Engineer: How does a binder grip a surface where hydrophobic patches lie among acidic side chains, covering the greasy parts without stranding a charge? That is the problem at this site on the potassium transporter Trk from Alicyclobacillus, and the binder is a nanobody.

Target: MIGRRSPKTIGVIGAGRFGTGAAEELLNNGHDVLLIDKYAEFLEPYASRCSTAIGDAESIEFLAEAGIKDVDAVINAIGDDETASNHVVINCKDFGLYVMAKAKDATHGKILERLGADHVVYPERDSGIRLARLLTRSAILDMVELYEGVFMMEISAGGELIGRTLDQLDLPRRFGAQVLLIIRGDKTIFSVSATDKVCEGDRIAVQGPAEALQKIARRVELENVRS

Starting nanobody: EVQLVESGGGQVETGGSLRLSCQASGSLSSIDQMAWFRQRPGKEREFVATILISGGVTTYGSSVKGRFTISRDNAKSTVYLQMNSLKPEDTAVYYCYALRGGRYSWGQGTQVTVSS

Here is the predicted structure of the unmutated complex.
Amino acid sequence: MIGRRSPKTIGVIGAGRFGTGAAEELLNNGHDVLLIDKYAEFLEPYASRCSTAIGDAESIEFLAEAGIKDVDAVINAIGDDETASNHVVINCKDFGLYVMAKAKDATHGKILERLGADHVVYPERDSGIRLARLLTRSAILDMVELYEGVFMMEISAGGELIGRTLDQLDLPRRFGAQVLLIIRGDKTIFSVSATDKVCEGDRIAVQGPAEALQKIARRVELENVRS
Amino acid sequence: EVQLVESGGGQVETGGSLRLSCQASGSLSSIDQMAWFRQRPGKEREFVATILISGGVTTYGSSVKGRFTISRDNAKSTVYLQMNSLKPEDTAVYYCYALRGGRYSWGQGTQVTVSS
């Protein structure tokens, strides 16, 4: 992780598998965590590593006194109790905090968005998609929405991309997509130019609308599946 | 490390009341949070109530909200659980819990039995 700024304090509400996975990653990267759950057994492994509080996160008074009001951002990791999850979003947005939320399903995710969640994730669905890509040798290594309708895709170079310069590929005109960087071995080309060539073994980051990125991936993937 | 001594358990009829006490070693002001948990027969330990010591804010588990009240007496270094409108489902071993400075402590538990 290059360019890291000062440590953040992140509230993680819900210490199930998703919440503790997020907390572990934050702690491993030097951030502070405030971890909240109703079940002491999920918090006890973390009591000496970060701040913890036991309680019902539906209570705005509890969240404030536990310290959630003062964190830099919140991960709402409550998945099973939709009512509690919804209240956590409302309460944290009332504090003016940035809130990322785990959704139980598509309907719950829509509710969380309308309540003000800044970003909603679907861990089970997203993991299933990732596993399918691994099993079918998908060229897509990662895909994330950067902003409304704008995605970034990390893809293994392949198919018609190999051996061509960025100006020969002309992805902006052909697809409405832009190569942002090329990863080649242990180095990264951050300031790509029209004369940079895509080579076998490269990984590239491409920005664009989802449809454009899918079209690019399919052209690469047809070659990979056949080989 | 906080030492916790529970008392007040016993047998009571459905609809009755009982008050549990948990006396903590040292001053409550050194404790970040105290809580009550219970373990019903054949079930996992579940959250009942908590109090954040500095501000006195309380929260409750959904099954006991409106019936149980957690409170404290700083002079006695004691936290209470007032249990009203008791039901057979409230039969459990009740445990006191404390968190201080990144360390947690459990009491030995006190049995509450609600007869039908």
């Amino acid at each position: 992780m290059i360019g890291r700024r000062s440590p953040k304090t992140i509230g993680v509400i819900g210490a199930g598998r998703f919440g503790t996975g997020a907390a572990e990653e934050l702690l491993n990267n030097g951030h502070d965590v405030l971890l909240i759950d109703k079940y002491a057994e999920f918090l006890e492994p973390y009591a000496s590593r970060c701040s913890t509080a036991i309680g019902d996160a539906e209570s705005i008074e509890f969240l404030a006194e536990a310290g959630i009001k003062d964190v830099d951002a919140v991960i709402n990791a409550i998945g099973d109790d939709e009512t509690a999850s919804n209240h956590v979003v409302i309460n944290c947005k009332d504090f003016g905090l940035y809130v990322m939320a785990k959704a139980k399903d598509a309907t719950h995710g829509k509710i969380l968005e309308r309540l003000g969640a800044d970003h909603v994730v679907y861990p089970e669905r997203d993991s299933g998609i990732r596993l399918a890509r691994l099993l079918t040798r998908s060229a897509i290594l990662d895909m994330v929405e950067l902003y409304e309708g704008v995605f970034m895709m990390e893809i293994s170079a392949g198919g018609e991309l190999i051996g061509r310069t960025l100006d020969q590929l002309d992805l902006p005109r052909r697809f409405g997509a832009q190569v942002l960087l090329i990863i080649r071995g242990d180095k990264t080309i951050f300031s790509v130019s029209a004369t940079d060539k895509v080579c076998e073994g490269d990984r590239i980051a491409v920005q664009g609308p989802a449809e454009a990125l899918q079209k690019i991936a399919r052209r690469v993937e047809l070659e990979n599946v056949r080989s | 490390e906080v030492q916790l001594v529970e008392s007040g358990g016993g047998q009571v009829e459905t609809g009755g009341s009982l008050r549990l006490s948990c006396q903590a070693s040292g001053s409550l002001s050194s404790i970040d949070q105290m809580a009550w948990f219970r373990q019903r027969p054949g079930k996992e330990r579940e959250f009942v109530a908590t109090i954040l010591i500095s501000g006195g804010v309380t929260t409750y588990g959904s099954s006991v909200k409106g019936r149980f009240t957690i409170s404290r007496d700083n002079a006695k270094s004691t936290v209470y659980l007032q249990m009203n409108s008791l039901k057979p489902e409230d039969t459990a071993v009740y445990y006191c819990y404390a968190l201080r400075g990144g360390r947690y402590s459990w009491g030995q538990g006190t049995q509450v039995t609600v007869s039908s």

Analyst: All structures and outcomes here are computed, and none is confirmed by experiment. Numbering is sequential along each chain, with no antibody scheme. At the start, the nanobody's CDR2 gathers around target F62 and E65. Binder Q33, F37, F47 and Y97 surround target I54, while binder Y104 and W106 meet target E44. Each variant is compared with its parent, the best design so far.

Engineer: What does V57→T in CDR2 do?

Analyst: Predicted affinity rises. Valine rests against target E61, F62 and E65, and its backbone hydrogen-bonds to E65. Threonine, similar in shape, keeps all of that and adds a side-chain bond to E65. Giving the carboxylate a hydroxyl partner probably explains the gain. This variant becomes the parent.

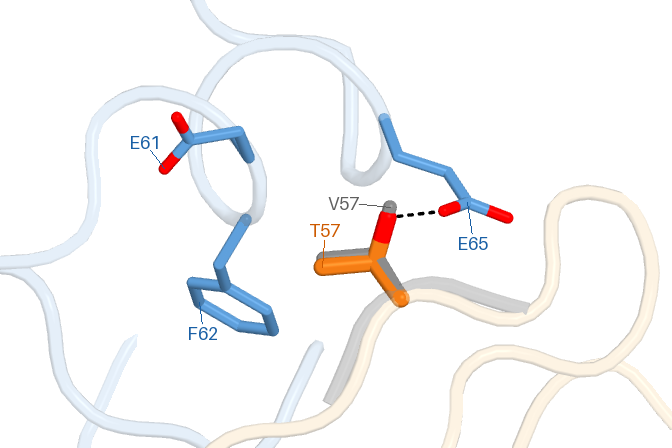
V57→T beside target E61, F62 and E65, with the old side chain gray, the new one orange and target residues blue. These views use one predicted model apiece and draw its polar contacts as dashes; the text goes by what most predictions agree on, which may be fewer bonds.

Engineer: And T57→P with Y104→R in CDR3?

Analyst: The pair ranks far worse and is dropped. In the parent, T57 bonds to target E65 and Y104 lies against target E44, but the variant has no reliable pose. Proline lacks both a hydroxyl and a backbone NH, a plausible cost, though arginine may contribute.

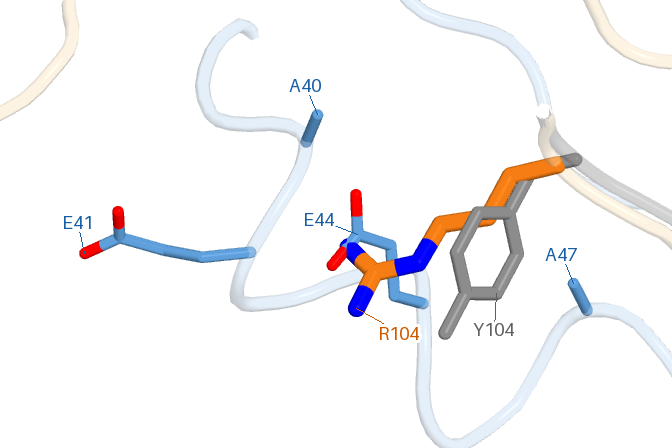
Y104→R, overlaid on the parent's pose, with target A40, E41, E44 and A47.

Engineer: What about L52→F with R103→T?

Analyst: This is computed to be favorable, and both replacements carry forward. Phenylalanine touches target F62, E65 and A66, as leucine does, and may fill that patch more fully. Binder position 103 has no lasting contact before or after, but its effect cannot be separated. The gain comes despite lost contacts, including backbone bonds from binder G56 and G102 to target E65 and S48.

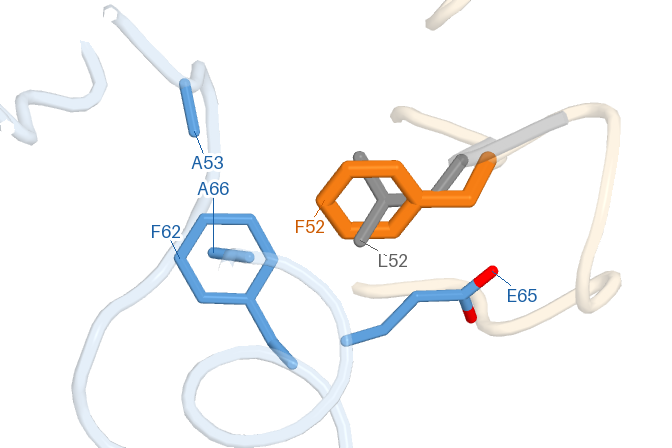
L52→F with target A53, F62, E65 and A66.

Engineer: How do Q33→F in CDR1 and L99→F in CDR3 fare?

Analyst: Predicted affinity falls sharply, so the parent stays. Its Q33 hydrogen-bonds to the backbone of target I54, and its L99 grazes target T52. Phenylalanine cannot supply that bond, and two rings might crowd the strand, but the variant cannot be placed with confidence.

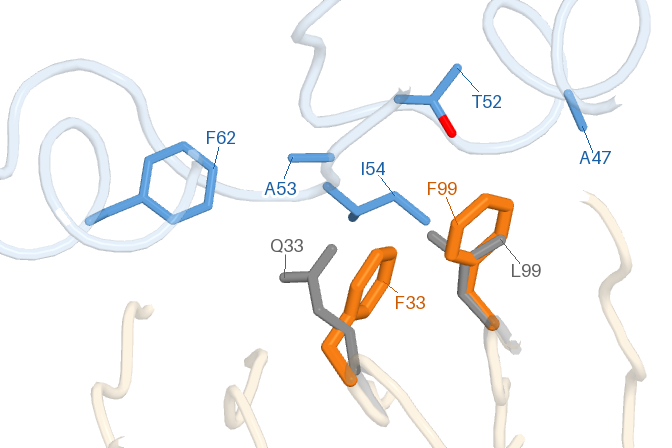
Q33→F and L99→F, overlaid on the parent's pose, with target A47, T52, A53, I54 and F62.

Engineer: Suppose Y97→D comes with Y104→L?

Analyst: That ranks far worse, with no dependable pose, and neither is kept. Binder Y97 covers target A40 and I54, while binder Y104 meets target E44. Aspartate would put a charge on a nonpolar patch of an already acidic surface, although losing either ring could matter.

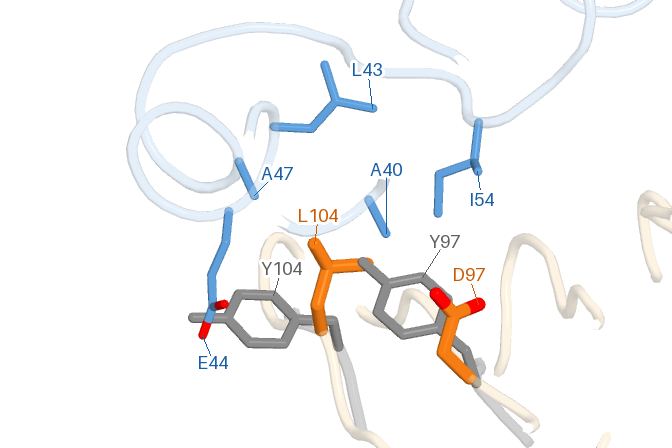
Y104→L and Y97→D with target A40, L43, E44, A47 and I54.

Engineer: And Y97→D with G102→R and Y104→H?

Analyst: The set is computed to be strongly unfavorable and is discarded. The parent's G102 only brushes target A47 and S48, and where the new side chains sit is uncertain. Both variants with D97 fare badly, which casts suspicion on it without isolating it.

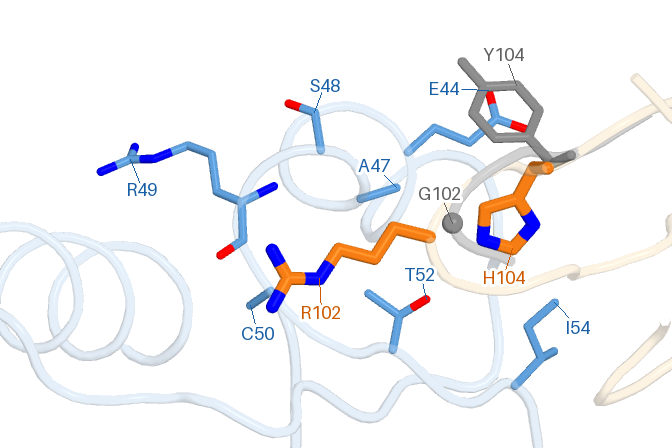
G102→R and Y104→H with target E44, A47, S48, R49, C50, T52 and I54.

Engineer: What happens with L28→I, T57→V and Y104→H?

Analyst: Predicted affinity falls steeply, and the parent stands. Valine still touches target E61 and E65 but loses both of threonine's bonds to E65. Bonds from binder G55 to target E65 and from binder T59 to target D56 also vanish. Histidine adds target L43 to the E44 contact, and binder position 28 makes no stable contact either way. A loosened CDR2 network seems the likeliest cause.

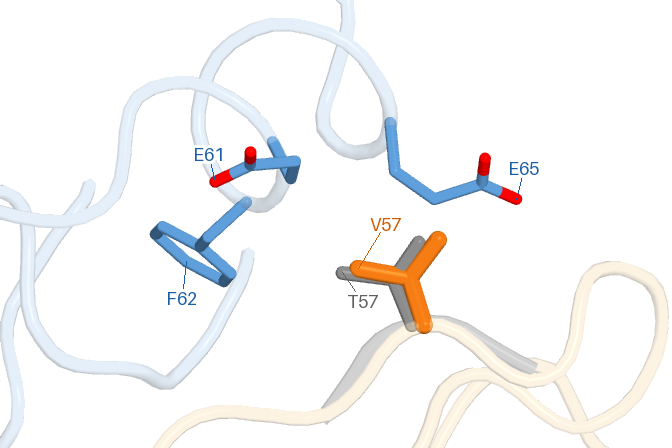
T57→V with target E61, F62 and E65.

Engineer: What of F52→Y with L99→I?

Analyst: It ranks far worse and is set aside. The parent's F52 sits against target F62, E65 and A66, whereas its L99 hardly reaches the target. An added hydroxyl may fit poorly in that largely nonpolar patch, but without a trustworthy pose, neither replacement can be singled out.

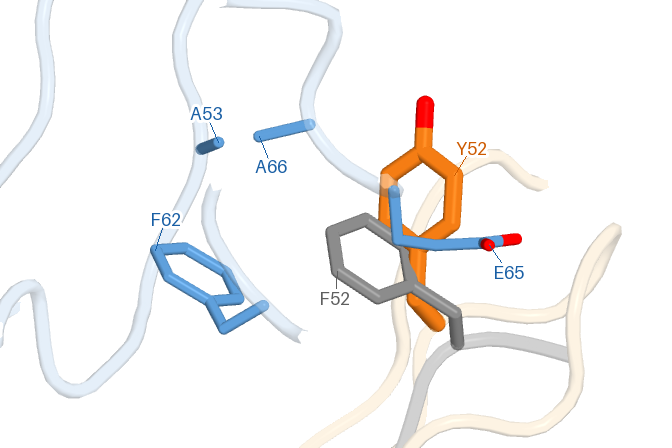
F52→Y with target A53, F62, E65 and A66.

Engineer: And L28→I, L99→I and Y104→H together?

Analyst: Predicted affinity rises, and all three enter the parent. Binder position 99 goes from skimming target T52 to resting on target I54. Where tyrosine meets only target E44, histidine contacts target L43, E44, A47 and T52, hydrogen-bonding to T52. Target I54 also gains binder T50 as a neighbor and loses binder F47, while binder I28 has no steady contact. A closer CDR3 fit is a reasonable inference. The earlier variant carrying I28 and H104 has V57 and L99, so the difference lies at one or both of those positions.

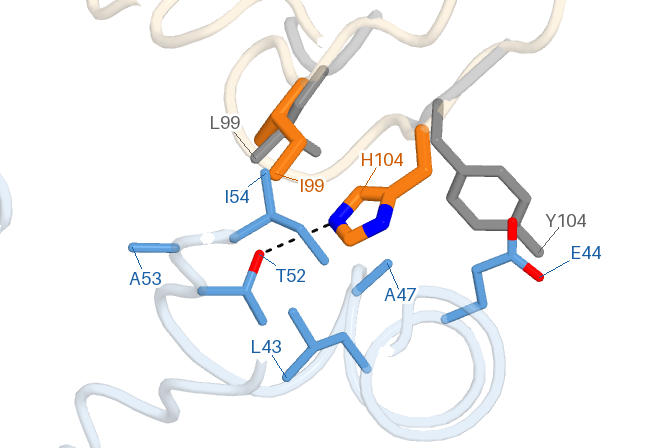
Y104→H and L99→I with target L43, E44, A47, T52, A53 and I54.

Engineer: How about Q33→R, F52→S and G102→A?

Analyst: They are computed to be highly unfavorable and are not retained. No clear pose emerges. Serine would give up the ring against target F62 and A66, and arginine might not reproduce glutamine's bond to the target I54 backbone. Alanine also adds a methyl group near target A47 and S48.

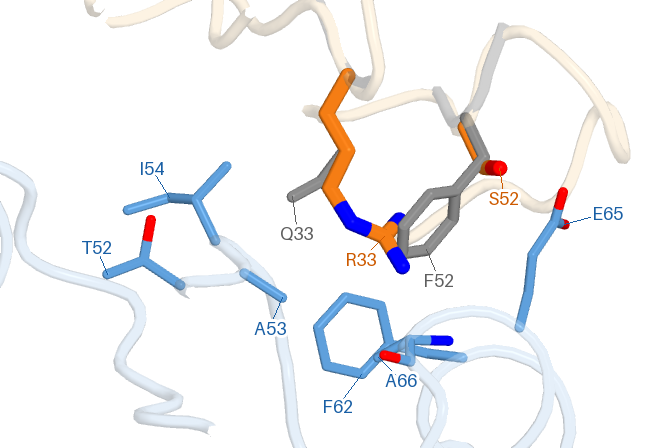
Q33→R and F52→S, overlaid on the parent's pose, with target T52, A53, I54, F62, E65 and A66.

Engineer: What follows from T50→W with H104→Y?

Analyst: The variant ranks far worse, leaving the parent in place. Its pose is unresolved, but tryptophan may be too large where binder T50 touches target I54, and histidine's bond to target T52 may be lost. Earlier parents accommodate Y104, which points tentatively toward the tryptophan.

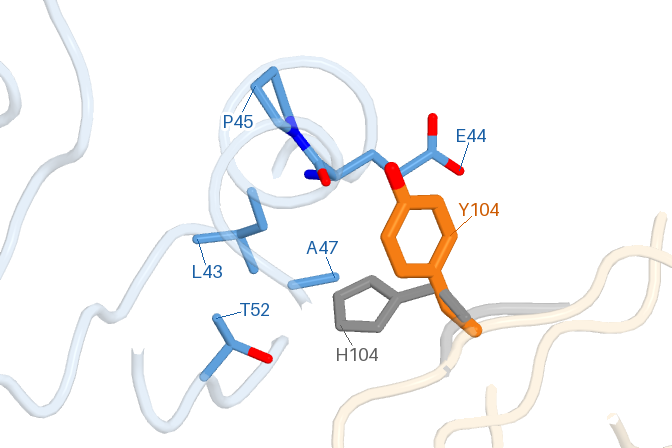
H104→Y, overlaid on the parent's pose, with target L43, E44, P45, A47 and T52.

Engineer: And H104→Y alongside Q33→L and S54→Y?

Analyst: Predicted affinity falls a long way, and none is adopted. The side chains that bond to target I54 and T52 are both replaced, and a bulky ring arrives where binder S54 lightly touches target E65. Losing those polar anchors could explain it, though the new contacts cannot be read reliably.

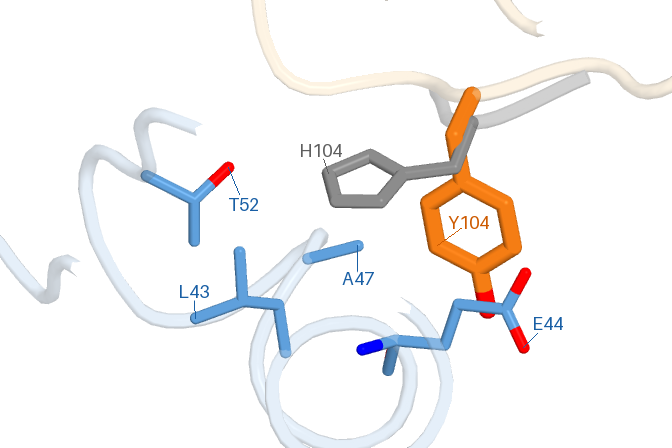
H104→Y, overlaid on the parent's pose, with target L43, E44, A47 and T52.

Engineer: What do T57→N and G102→I give?

Analyst: This pair is computed to be very unfavorable, so the parent is unchanged. Asparagine can hydrogen-bond, but may miss threonine's geometry at target E65. Isoleucine may strain or crowd the loop where glycine passes target A47 and S48. With no settled pose, both ideas remain conjecture.

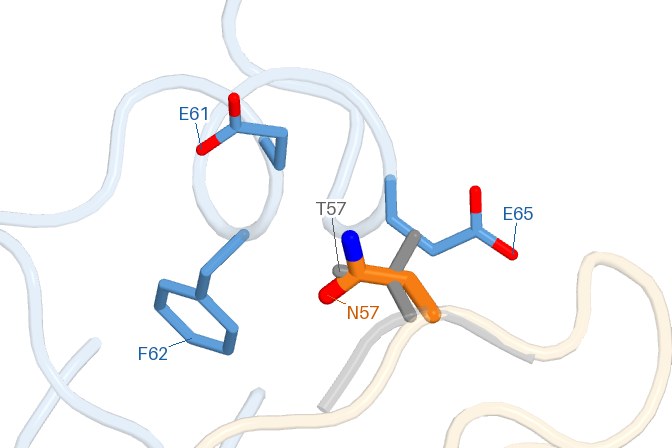
T57→N with target E61, F62 and E65.

Engineer: And G55→W, G56→H and Y97→K?

Analyst: That variant ranks far worse, lacks a convincing pose and is not kept. In the parent, G55 bonds through its backbone to target E65, with G56 just in reach of it. Large side chains could distort this turn, and lysine would replace the ring on target A40 and I54 with a flexible, charged chain.

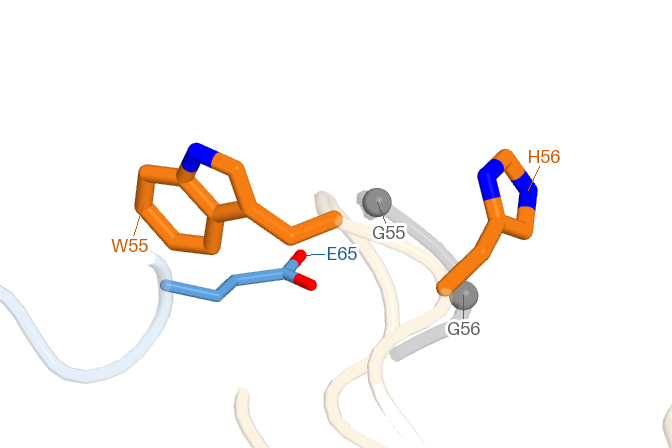
G55→W and G56→H, overlaid on the parent's pose, with target E65.

Engineer: Which design is best overall?

Analyst: The one carrying L28→I, L52→F, V57→T, L99→I, R103→T and Y104→H. It ranks far better than the start, and its interface is predicted with confidence.

Final nanobody: EVQLVESGGGQVETGGSLRLSCQASGSISSIDQMAWFRQRPGKEREFVATIFISGGTTTYGSSVKGRFTISRDNAKSTVYLQMNSLKPEDTAVYYCYAIRGGTHSWGQGTQVTVSS

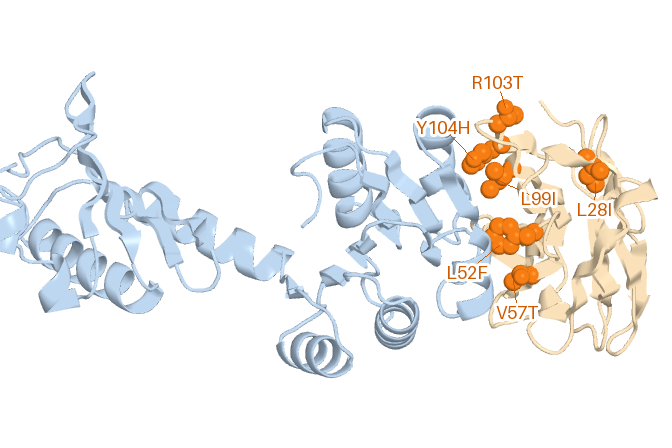
The whole final complex, with the target pale blue, the binder pale orange and side chains that differ from the start as orange spheres.

Engineer: So what does this target want from a binder?

Analyst: The predictions favor nonpolar cover edged with well-placed hydrogen bonds. The cover comes from binder F52 on target F62 and A66, and from binder F37, Y97 and I99, with compact T50, around target I54. The bonds run from binder T57 and the G55 backbone to target E65, from binder Q33 and T59 to the target's backbone, and from binder H104 and W106 to target T52 and E44, respectively. Only threonine at 57 is supported by a lone replacement.

The predictions disfavor variants that put charge at binder position 97, add bulk at 50 or at glycines 55, 56 and 102, make 52 more polar, or give up Q33 or T57. Those warnings come from combined replacements, so each is provisional.